# Recognizing a mixed surface on a plant tryptophan–tRNA ligase

A protein surface that mixes hydrocarbon with charge poses a double problem. Its partner must cover the nonpolar parts closely, while compensating the polar groups for any water it displaces. The site studied here, on a cytoplasmic tryptophan–tRNA ligase from green plants, was such a surface, and its partner was a 68-residue helical minibinder.

Target sequence: MDKNEEKQREEEREQVVSPWEVSSSGKIDYDKLIDKFGCQRLDQSLVDRVQRLTGRPPHVFLRRGVFFAHRDLNDILDAYEKGEKFYLYTGRGPSSEALHLGHLVPFMFTKYLQDAFKVPLVIQLTDDEKCMWKNLSVEESQRLARENAKDIIACGFDVTKTFIFSDFDYVGGAFYKNMVKVAKCVTYNKVVGIFGFTGEDHIGKVSFPPVQAVPSFPSSFPHLFSGKDHLRCLIPCAIDQVGSPFFLV

Starting binder: MDKVDEMLRLLREAFRKYGDSENGREYYARMIMFLFEVLDIEELRELLKRLDDEEFDEVLRVYRRRPR

Structure prediction before any mutation:
Amino acid sequence: MDKNEEKQREEEREQVVSPWEVSSSGKIDYDKLIDKFGCQRLDQSLVDRVQRLTGRPPHVFLRRGVFFAHRDLNDILDAYEKGEKFYLYTGRGPSSEALHLGHLVPFMFTKYLQDAFKVPLVIQLTDDEKCMWKNLSVEESQRLARENAKDIIACGFDVTKTFIFSDFDYVGGAFYKNMVKVAKCVTYNKVVGIFGFTGEDHIGKVSFPPVQAVPSFPSSFPHLFSGKDHLRCLIPCAIDQVGSPFFLV
Amino acid sequence: MDKVDEMLRLLREAFRKYGDSENGREYYARMIMFLFEVLDIEELRELLKRLDDEEFDEVLRVYRRRPR
Repeated sequence: MDKNEEKQREEEREQVVSPWEVSSSGKIDYDKLIDKFGCQRLDQSLVDRVQRLTGRPPHVFLRRGVFFAHRDLNDILDAYEKGEKFYLYTGRGPSSEALHLGHLVPFMFTKYLQDAFKVPLVIQLTDDEKCMWKNLSVEESQRLARENAKDIIACGFDVTKTFIFSDFDYVGGAFYKNMVKVAKCVTYNKVVGIFGFTGEDHIGKVSFPPVQAVPSFPSSFPHLFSGKDHLRCLIPCAIDQVGSPFFLV
Repeated sequence: MDKVDEMLRLLREAFRKYGDSENGREYYARMIMFLFEVLDIEELRELLKRLDDEEFDEVLRVYRRRPR
């Protein structure tokens, strides 16, 4: 076996990306991540467009390239320019007592986006996810979710436009129906291939990805978006441990 | 008395005076929005950590208005 090819595969396997965090033991190749996820680099013309459409100076995270990639942001902005609304979705897997600065970056940026575009926001605390990955009890995961919510609320999100929920508290009703619909669209082999699960992983891990996908559908929140099934969702997210999150739609 | 102490006192007074009524919850939500104008993120983190569980549940209810 070629040692360089084996090392390349190992480094590629070690780059774990989720909407809320990145796990990596080495330097992150952002160009590889952009190609792997079908994203585009977030360039100055898009930054200038955001400034034009909102009338606000661009956030330092846009000016300095902290958010470096996007997927379909132009479609969101095209719709916004025509007067069509969108909403924001971000989340946190509560695996630690407090959010450190690197964890706050996507939330601080999301705060800017909410203020600039004056749009609704849903914030998911995936306490069920961390219960499965971190060998936490349900009760401990719920406690951490509450503590992390304090740090998230401290970012100052508009109380009239923001819905904060934990999976243990909210999943059910329309949200659960959407989980079933998403689960019908993906095969076991596809989930395993995307997320790298093995036969040793508990079914809870394998079945979790629909829970993370569902907040991007406005029908999951009928108390917020009744009758707006085509409302677009913009998802700011982190792609590394500190300082270089990327931005997905 | 520092700024966080004063704001916490005002928030607690607002909650005690209006309690759990719909009018009280709306006033409480406006008080929280006022805190965002006067406190920075670190001051807000300190304030929120000093709340007991019942007090923080009322803050969370503001962000869950009409959840079900």

The site centered on a target helix carrying the charged Arg146, Glu147, Lys150 and Asp151 beside the nonpolar Ala149, Ile153 and Ala154. It continued through a loop containing Phe157 and Val159 into a strand running from Thr162 to Phe165. The binder faced it with its second, third and fourth helices.

All structures and effects on binding described here came from computation, not experiment. A script chose the mutations, and each candidate was built on the running best and compared with it.

## Candidate 1: p.Arg65Asn

Arg65, in the binder's C-terminal loop, had no lasting contact with the target. Replacing it with asparagine was predicted to leave binding about as it was. Asn65 found no steady partner either, so the exchange probably had little to disturb. The starting design remained the running best.

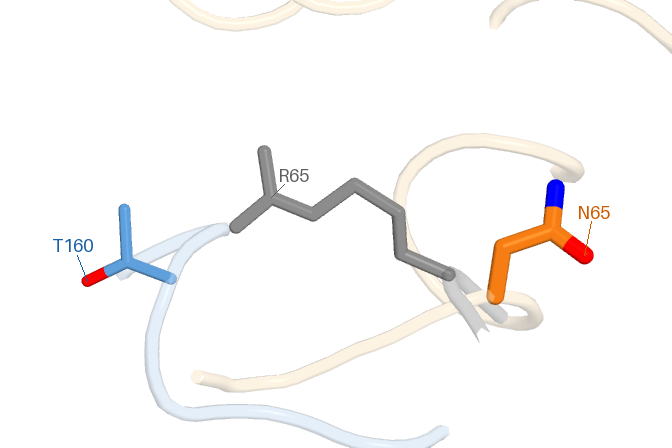
The binder mutation p.Arg65Asn near target Thr160, with the old side chain gray, the new one orange and target residues blue. The close-ups each come from a single predicted structure, whose polar contacts are dashed; the text follows the consensus of the predictions, so the two can differ.

## Candidate 2: p.Phe36Met and p.Leu48Gln

Phe36, in the binder's second helix, rested against target Ile153 and Gly156. Leu48, in the third, covered target Lys150, Ile153 and Ala154. With methionine and glutamine in their places, predicted binding was far worse, and the candidate was dropped. No reliable bound arrangement emerged. An amide on the nonpolar patch could have been costly, but its effect could not be separated from the loss of the ring.

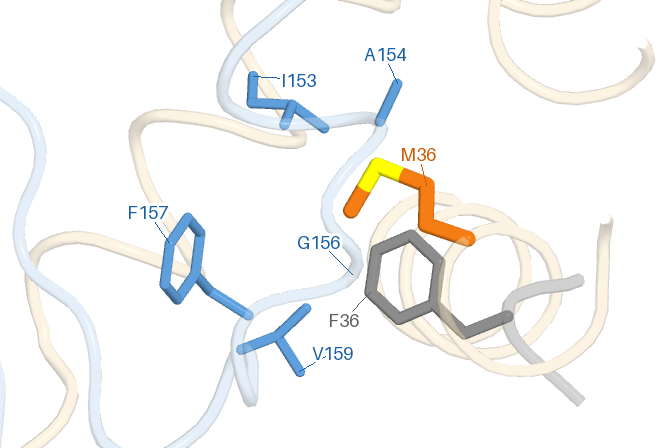
The p.Phe36Met mutation, with the variant overlaid on the earlier design's pose, beside target Ile153, Ala154, Gly156, Phe157 and Val159.

## Candidate 3: p.Phe56Met

From the binder's fourth helix, Phe56 lay across target Arg146, Ala149, Lys150 and Ile153. The computed effect of methionine here was a decrease in binding, and the mutation was not kept.

Met56 retained Ala149 and Lys150 but lost the other two. Binder Asp53 gained a backbone hydrogen bond to Arg146, while binder Arg64 lost its bond to the backbone of target Ile164. A slim, flexible chain probably covered this broad patch less well than a flat ring.

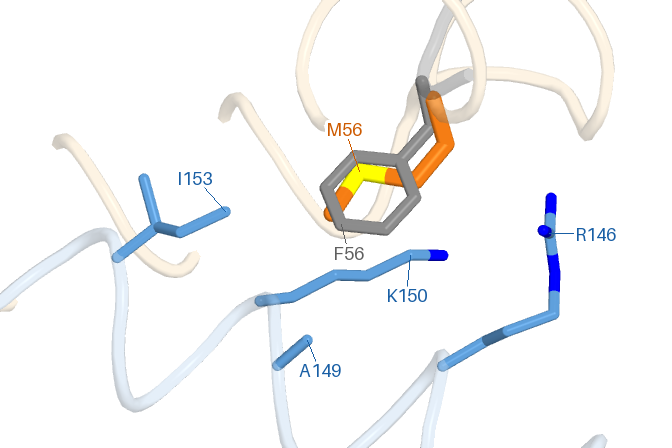
The p.Phe56Met mutation among target Arg146, Ala149, Lys150 and Ile153.

## Candidate 4: p.Leu60Lys and p.Tyr63Leu

Both positions lay in the binder's fourth helix. Leu60 only grazed target Arg146, Ala149 and Ile153. Tyr63 packed against target Ile153, Phe157, Val159, Thr162 and Ile164, hydrogen-bonded to the Phe157 backbone, and paired its own backbone with that of Ile164.

The mutations were predicted to weaken affinity greatly and were discarded. The complex could not be modelled with confidence. Leucine lacked tyrosine's reach and hydroxyl, and lysine brought positive charge near Arg146, so either could have contributed.

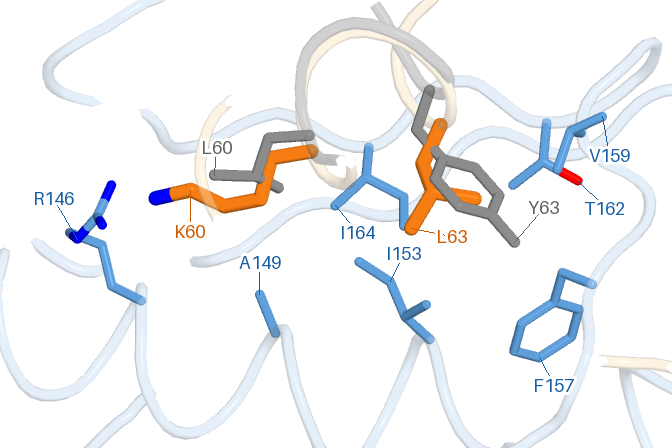
The p.Tyr63Leu and p.Leu60Lys mutations, superimposed on the earlier design's pose, with target residues including Arg146, Ile153, Phe157 and Ile164.

## Candidate 5: p.Leu51Phe and p.Asp57Ala

Leu51 sat in a binder loop without a steady target partner, whereas Asp57, in the fourth helix, formed a salt bridge with target Arg146. Once both were mutated, the binder was expected to grip far more loosely than the running best, which stayed in place. Its position on the target became uncertain. Alanine could not sustain the ion pair, although a bulkier residue at 51 might also have disturbed the binder's fold.

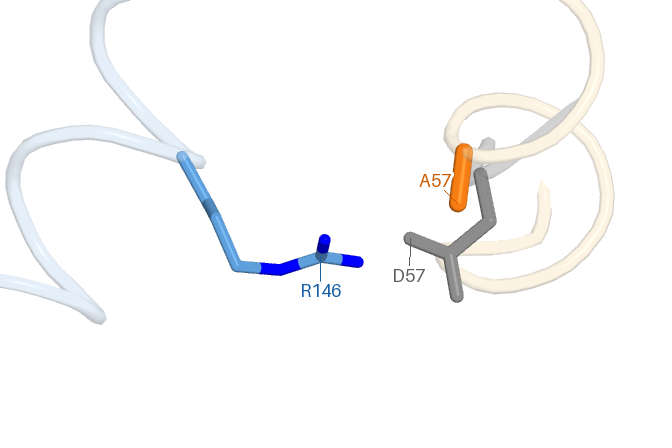
The p.Asp57Ala mutation beside target Arg146, with the variant placed on the earlier design's pose.

## Candidate 6: p.Phe56His and p.Tyr63Asp

This candidate changed binder Phe56, which covered the target helix, and Tyr63, which spanned helix, loop and strand. The pair was predicted to weaken binding severely and was rejected. No trustworthy pose was found. Both replacements were smaller and more polar, and plausibly made poor partners for surfaces that included target Ile153, but their separate costs were unknown.

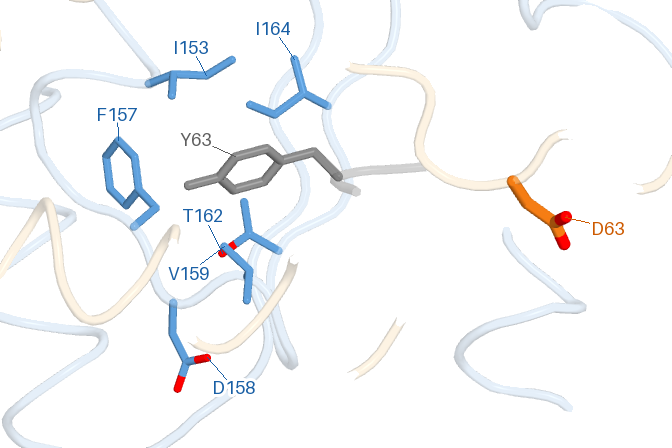
The p.Tyr63Asp mutation, overlaid on the earlier design's pose, with target residues including Ile153, Phe157, Asp158 and Ile164.

## Candidate 7: p.Arg66Pro

Arg66, in the binder's C-terminal loop, merely brushed target His223. Under p.Arg66Pro, predicted binding was far better, and this candidate became the running best.

Pro66 brushed His223 just as lightly, so the contacts did not explain the gain. Proline restricts backbone rotation and may have steadied the tail just beyond the residues that met the target strand.

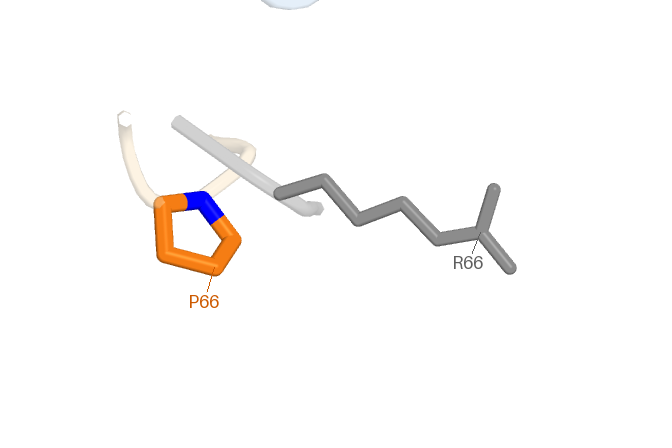
The p.Arg66Pro mutation, with no target residue near enough to be drawn.

## Candidate 8: p.Lys49Asn

In the running best, Lys49 of the binder's third helix formed a salt bridge with target Asp151. The computed change on substituting asparagine was a large decrease in binding, so lysine stayed.

Asn49 made only glancing contact with target Glu147 and Lys150, and binder Arg45 no longer packed against target Ala154. The short, neutral amide apparently gave up the link to Asp151 without supplying a replacement.

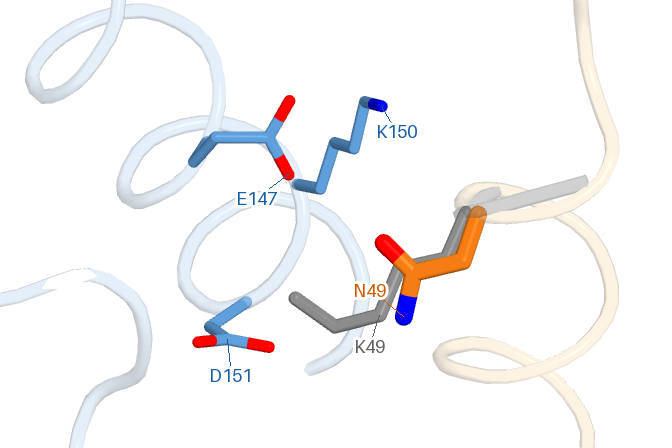
The p.Lys49Asn mutation facing target Glu147, Lys150 and Asp151.

## Candidate 9: p.Phe56Trp and p.Asp57Phe

These neighbors in the binder both engaged target Arg146, Phe56 by packing and Asp57 by charge. Mutating them to tryptophan and phenylalanine was predicted to reduce affinity sharply, and neither mutation was retained. The candidate had no dependable bound structure. Crowding by two larger side chains, loss of the salt bridge, or both could have been responsible.

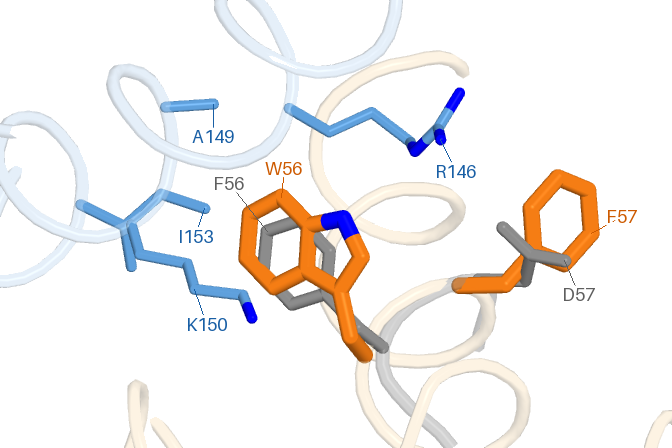
The p.Phe56Trp and p.Asp57Phe mutations with target Arg146, Ala149, Lys150 and Ile153.

## Candidate 10: p.Ala29Gln

Ala29, in the binder's second helix, lay just within reach of target Val159. With glutamine there, the binder was expected to hold the target far more loosely than the running best did, and alanine was kept.

Gln29 did pack against Val159, but binder Met33 lost contact with target Asp158. The longer, polar side chain may have crowded a place suited to a methyl group, a reminder that a new contact need not be a favorable one.

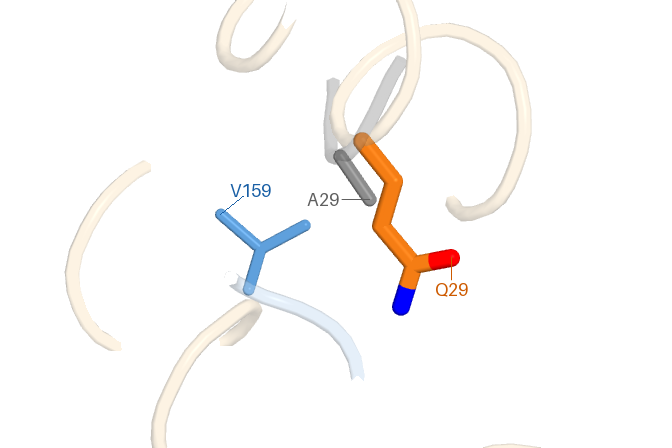
The p.Ala29Gln mutation next to target Val159.

## Candidate 11: p.Phe36Gln and p.Arg64Gln

Binder Phe36 touched target Ile153 and Gly156. Arg64, in the fourth helix, hydrogen-bonded to the backbone of target Ile164 and formed a salt bridge with Asp169. Two glutamines were predicted to leave binding roughly unchanged, and the running best stood.

Gln36 kept Gly156, lost Ile153 and hydrogen-bonded to the backbone of target Phe157, while binder Tyr63 lost both its bond and its packing with that residue. Gln64 kept the Ile164 bond but not the salt bridge. Binder Met33 left target Asp158, and binder Lys49 gained packing against target Lys150 and a bond to the Glu147 backbone. Gains and losses may have cancelled. This tolerance at position 36 also cast suspicion on p.Leu48Gln in candidate 2, without proving the case.

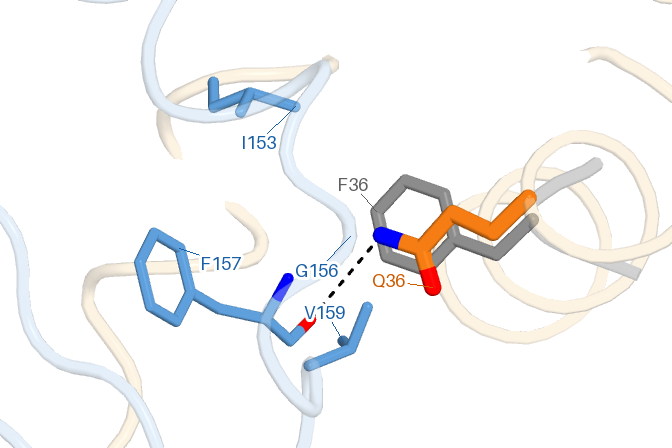
The p.Phe36Gln mutation beside target Ile153, Gly156, Phe157 and Val159.

## Candidate 12: p.Leu44Glu

Leu44, in the binder's third helix, packed against target Ala154. With glutamate in its place, modelled binding was far worse, and the candidate was set aside. No convincing docked arrangement remained. Alanine's methyl group offered nothing to compensate a carboxylate stripped of water, and the charge may also have upset packing between the binder's helices.

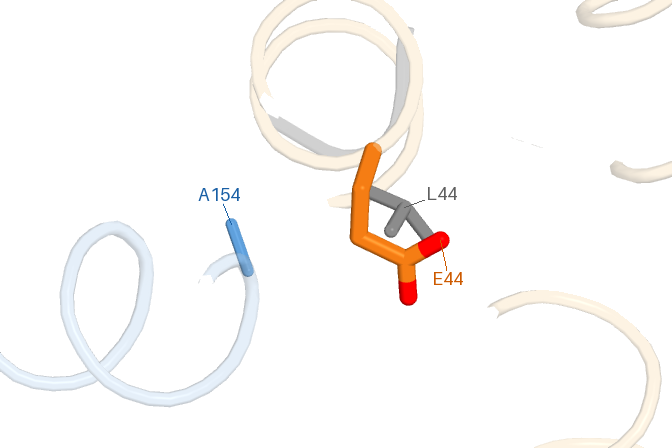
The p.Leu44Glu mutation opposite target Ala154.

## Candidate 13: p.Tyr63Phe

This mutation removed only the hydroxyl of binder Tyr63, the residue that packed across the site and hydrogen-bonded to the backbone of target Phe157. The computed change in binding was a steep decrease, and tyrosine was retained.

Phe63 still packed against target Ile153, Val159, Thr162 and Ile164 and kept the backbone pairing. Contact with Phe157 disappeared, however, as did binder Arg64's bond to Ile164. The hydroxyl probably satisfied the target loop's backbone and helped position this end of the binder. Candidate 11 may have tolerated losing the same bond because Gln36 supplied another.

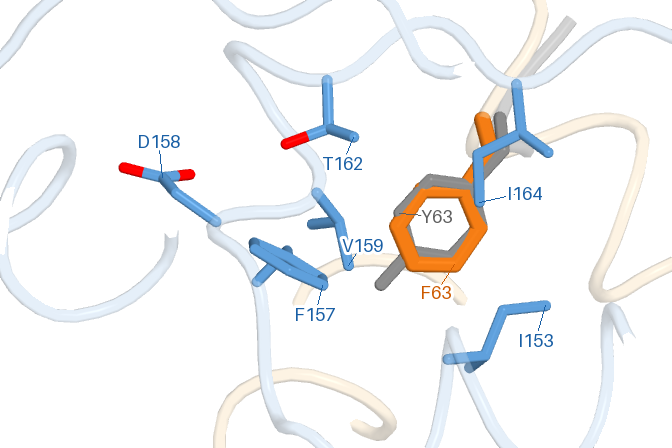
The p.Tyr63Phe mutation among target Ile153, Phe157, Asp158, Val159, Thr162 and Ile164.

## Candidate 14: p.Asp57Gln and p.Arg65Tyr

Binder Asp57 paired with target Arg146, and in the running best Arg65 lightly touched target Val159, Thr160, Phe163, His223 and Leu224. The mutations were predicted to lower affinity greatly and were not carried forward.

Gln57 only skimmed Arg146, and Tyr65 only Phe163 and His223. Binder Asp53 also lost its salt bridge to Arg146, Arg64 its bond to Ile164, and Met33 its contact with Asp158. Leaving Arg146 without either acidic partner was a plausible cause, though the tyrosine could have shared the blame.

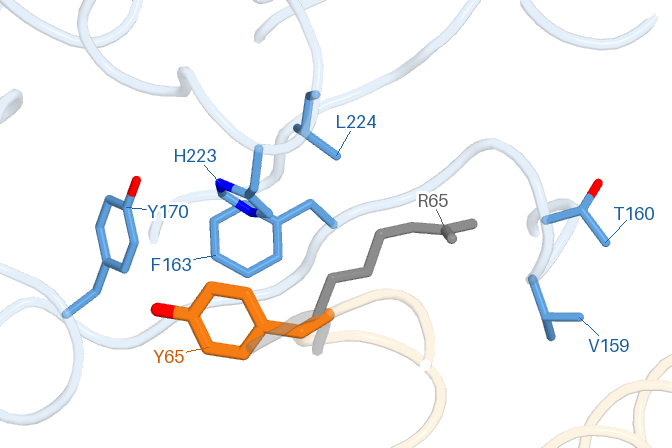
The p.Arg65Tyr mutation with target Val159, Thr160, Phe163, Tyr170, His223 and Leu224.

## Candidate 15: p.Lys49Glu

This mutation reversed the charge of binder Lys49, the salt-bridge partner of target Asp151. Once it was made, the expected grip was far looser than that of the running best, which was kept.

Glu49 sat close to the like-charged target Glu147. Binder Ile32 lost its packing against target Val159, and binder Arg45 its hydrogen bond to the backbone of target Leu99. Repulsion had probably replaced attraction at this acidic edge.

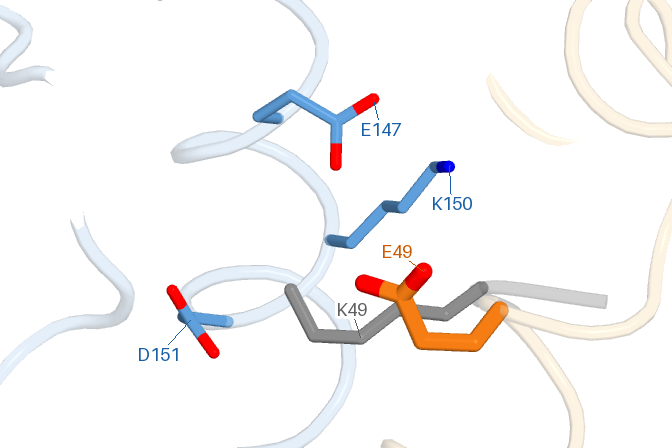
The p.Lys49Glu mutation near target Glu147, Lys150 and Asp151.

## Candidate 16: p.Lys49His and p.Arg64Gln

Binder Lys49 paired with target Asp151, while Arg64 engaged target Asp169 and the Ile164 backbone. Together, histidine and glutamine were predicted to strengthen binding, and this candidate became the running best.

His49 hydrogen-bonded to both Glu147 and Asp151 and packed against Lys150 and Asp151. Gln64 gave up the salt bridge but preserved the backbone bond. The imidazole ring may have bridged the two acids in a way that asparagine and glutamate had not. Neither mutation was tested alone, so the credit belonged to the pair.

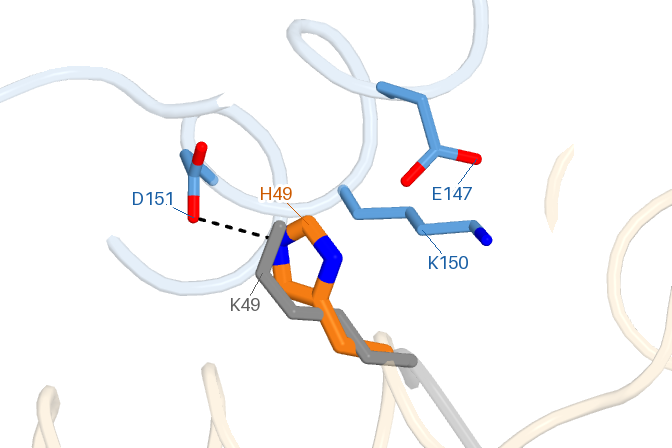
The p.Lys49His mutation with target Glu147, Lys150 and Asp151.

## The resulting design

Candidate 16 was the best overall, carrying p.Lys49His, p.Arg64Gln and p.Arg66Pro. Its interface was modelled with confidence, and its predicted binding was far better than that of the starting design.

Final binder: MDKVDEMLRLLREAFRKYGDSENGREYYARMIMFLFEVLDIEELRELLHRLDDEEFDEVLRVYQRPPR

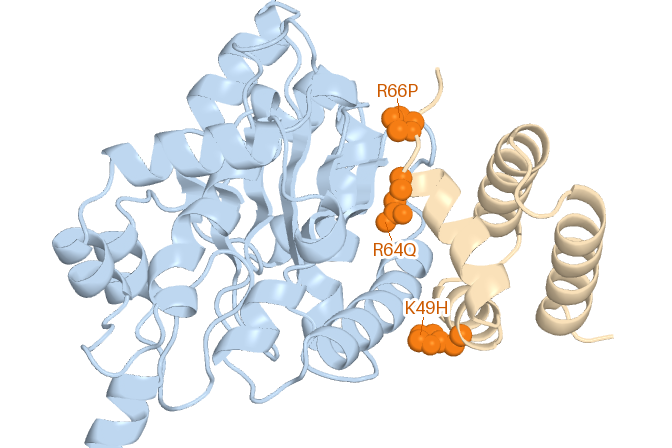
The whole final complex, with the target pale blue, the binder pale orange and side chains that differ from the start as orange spheres.

## What this target asked of a binder

The predictions favored nonpolar cover over target Ala149, Ile153 and Ala154, supplied by binder Leu44, Leu48 and Phe56, with phenylalanine preferred to methionine at 56. At 63 they favored tyrosine, offering a ring for packing and a hydroxyl for the target's Phe157 backbone.

Around this center, they favored keeping binder Asp53 and Asp57 opposite target Arg146, although neither was mutated alone. Opposite target Glu147 and Asp151, they favored a side chain at 49 able to reach and bond to Asp151, either lysine or, alongside Gln64, histidine. Arginine and glutamine at 64 both maintained the bond to target Ile164. Proline was preferred at 66, for reasons the contacts left open.

The modelled results argued against an acid at binder position 44 or 49, asparagine at 49, glutamine in place of the small Ala29, and removal of the Tyr63 hydroxyl.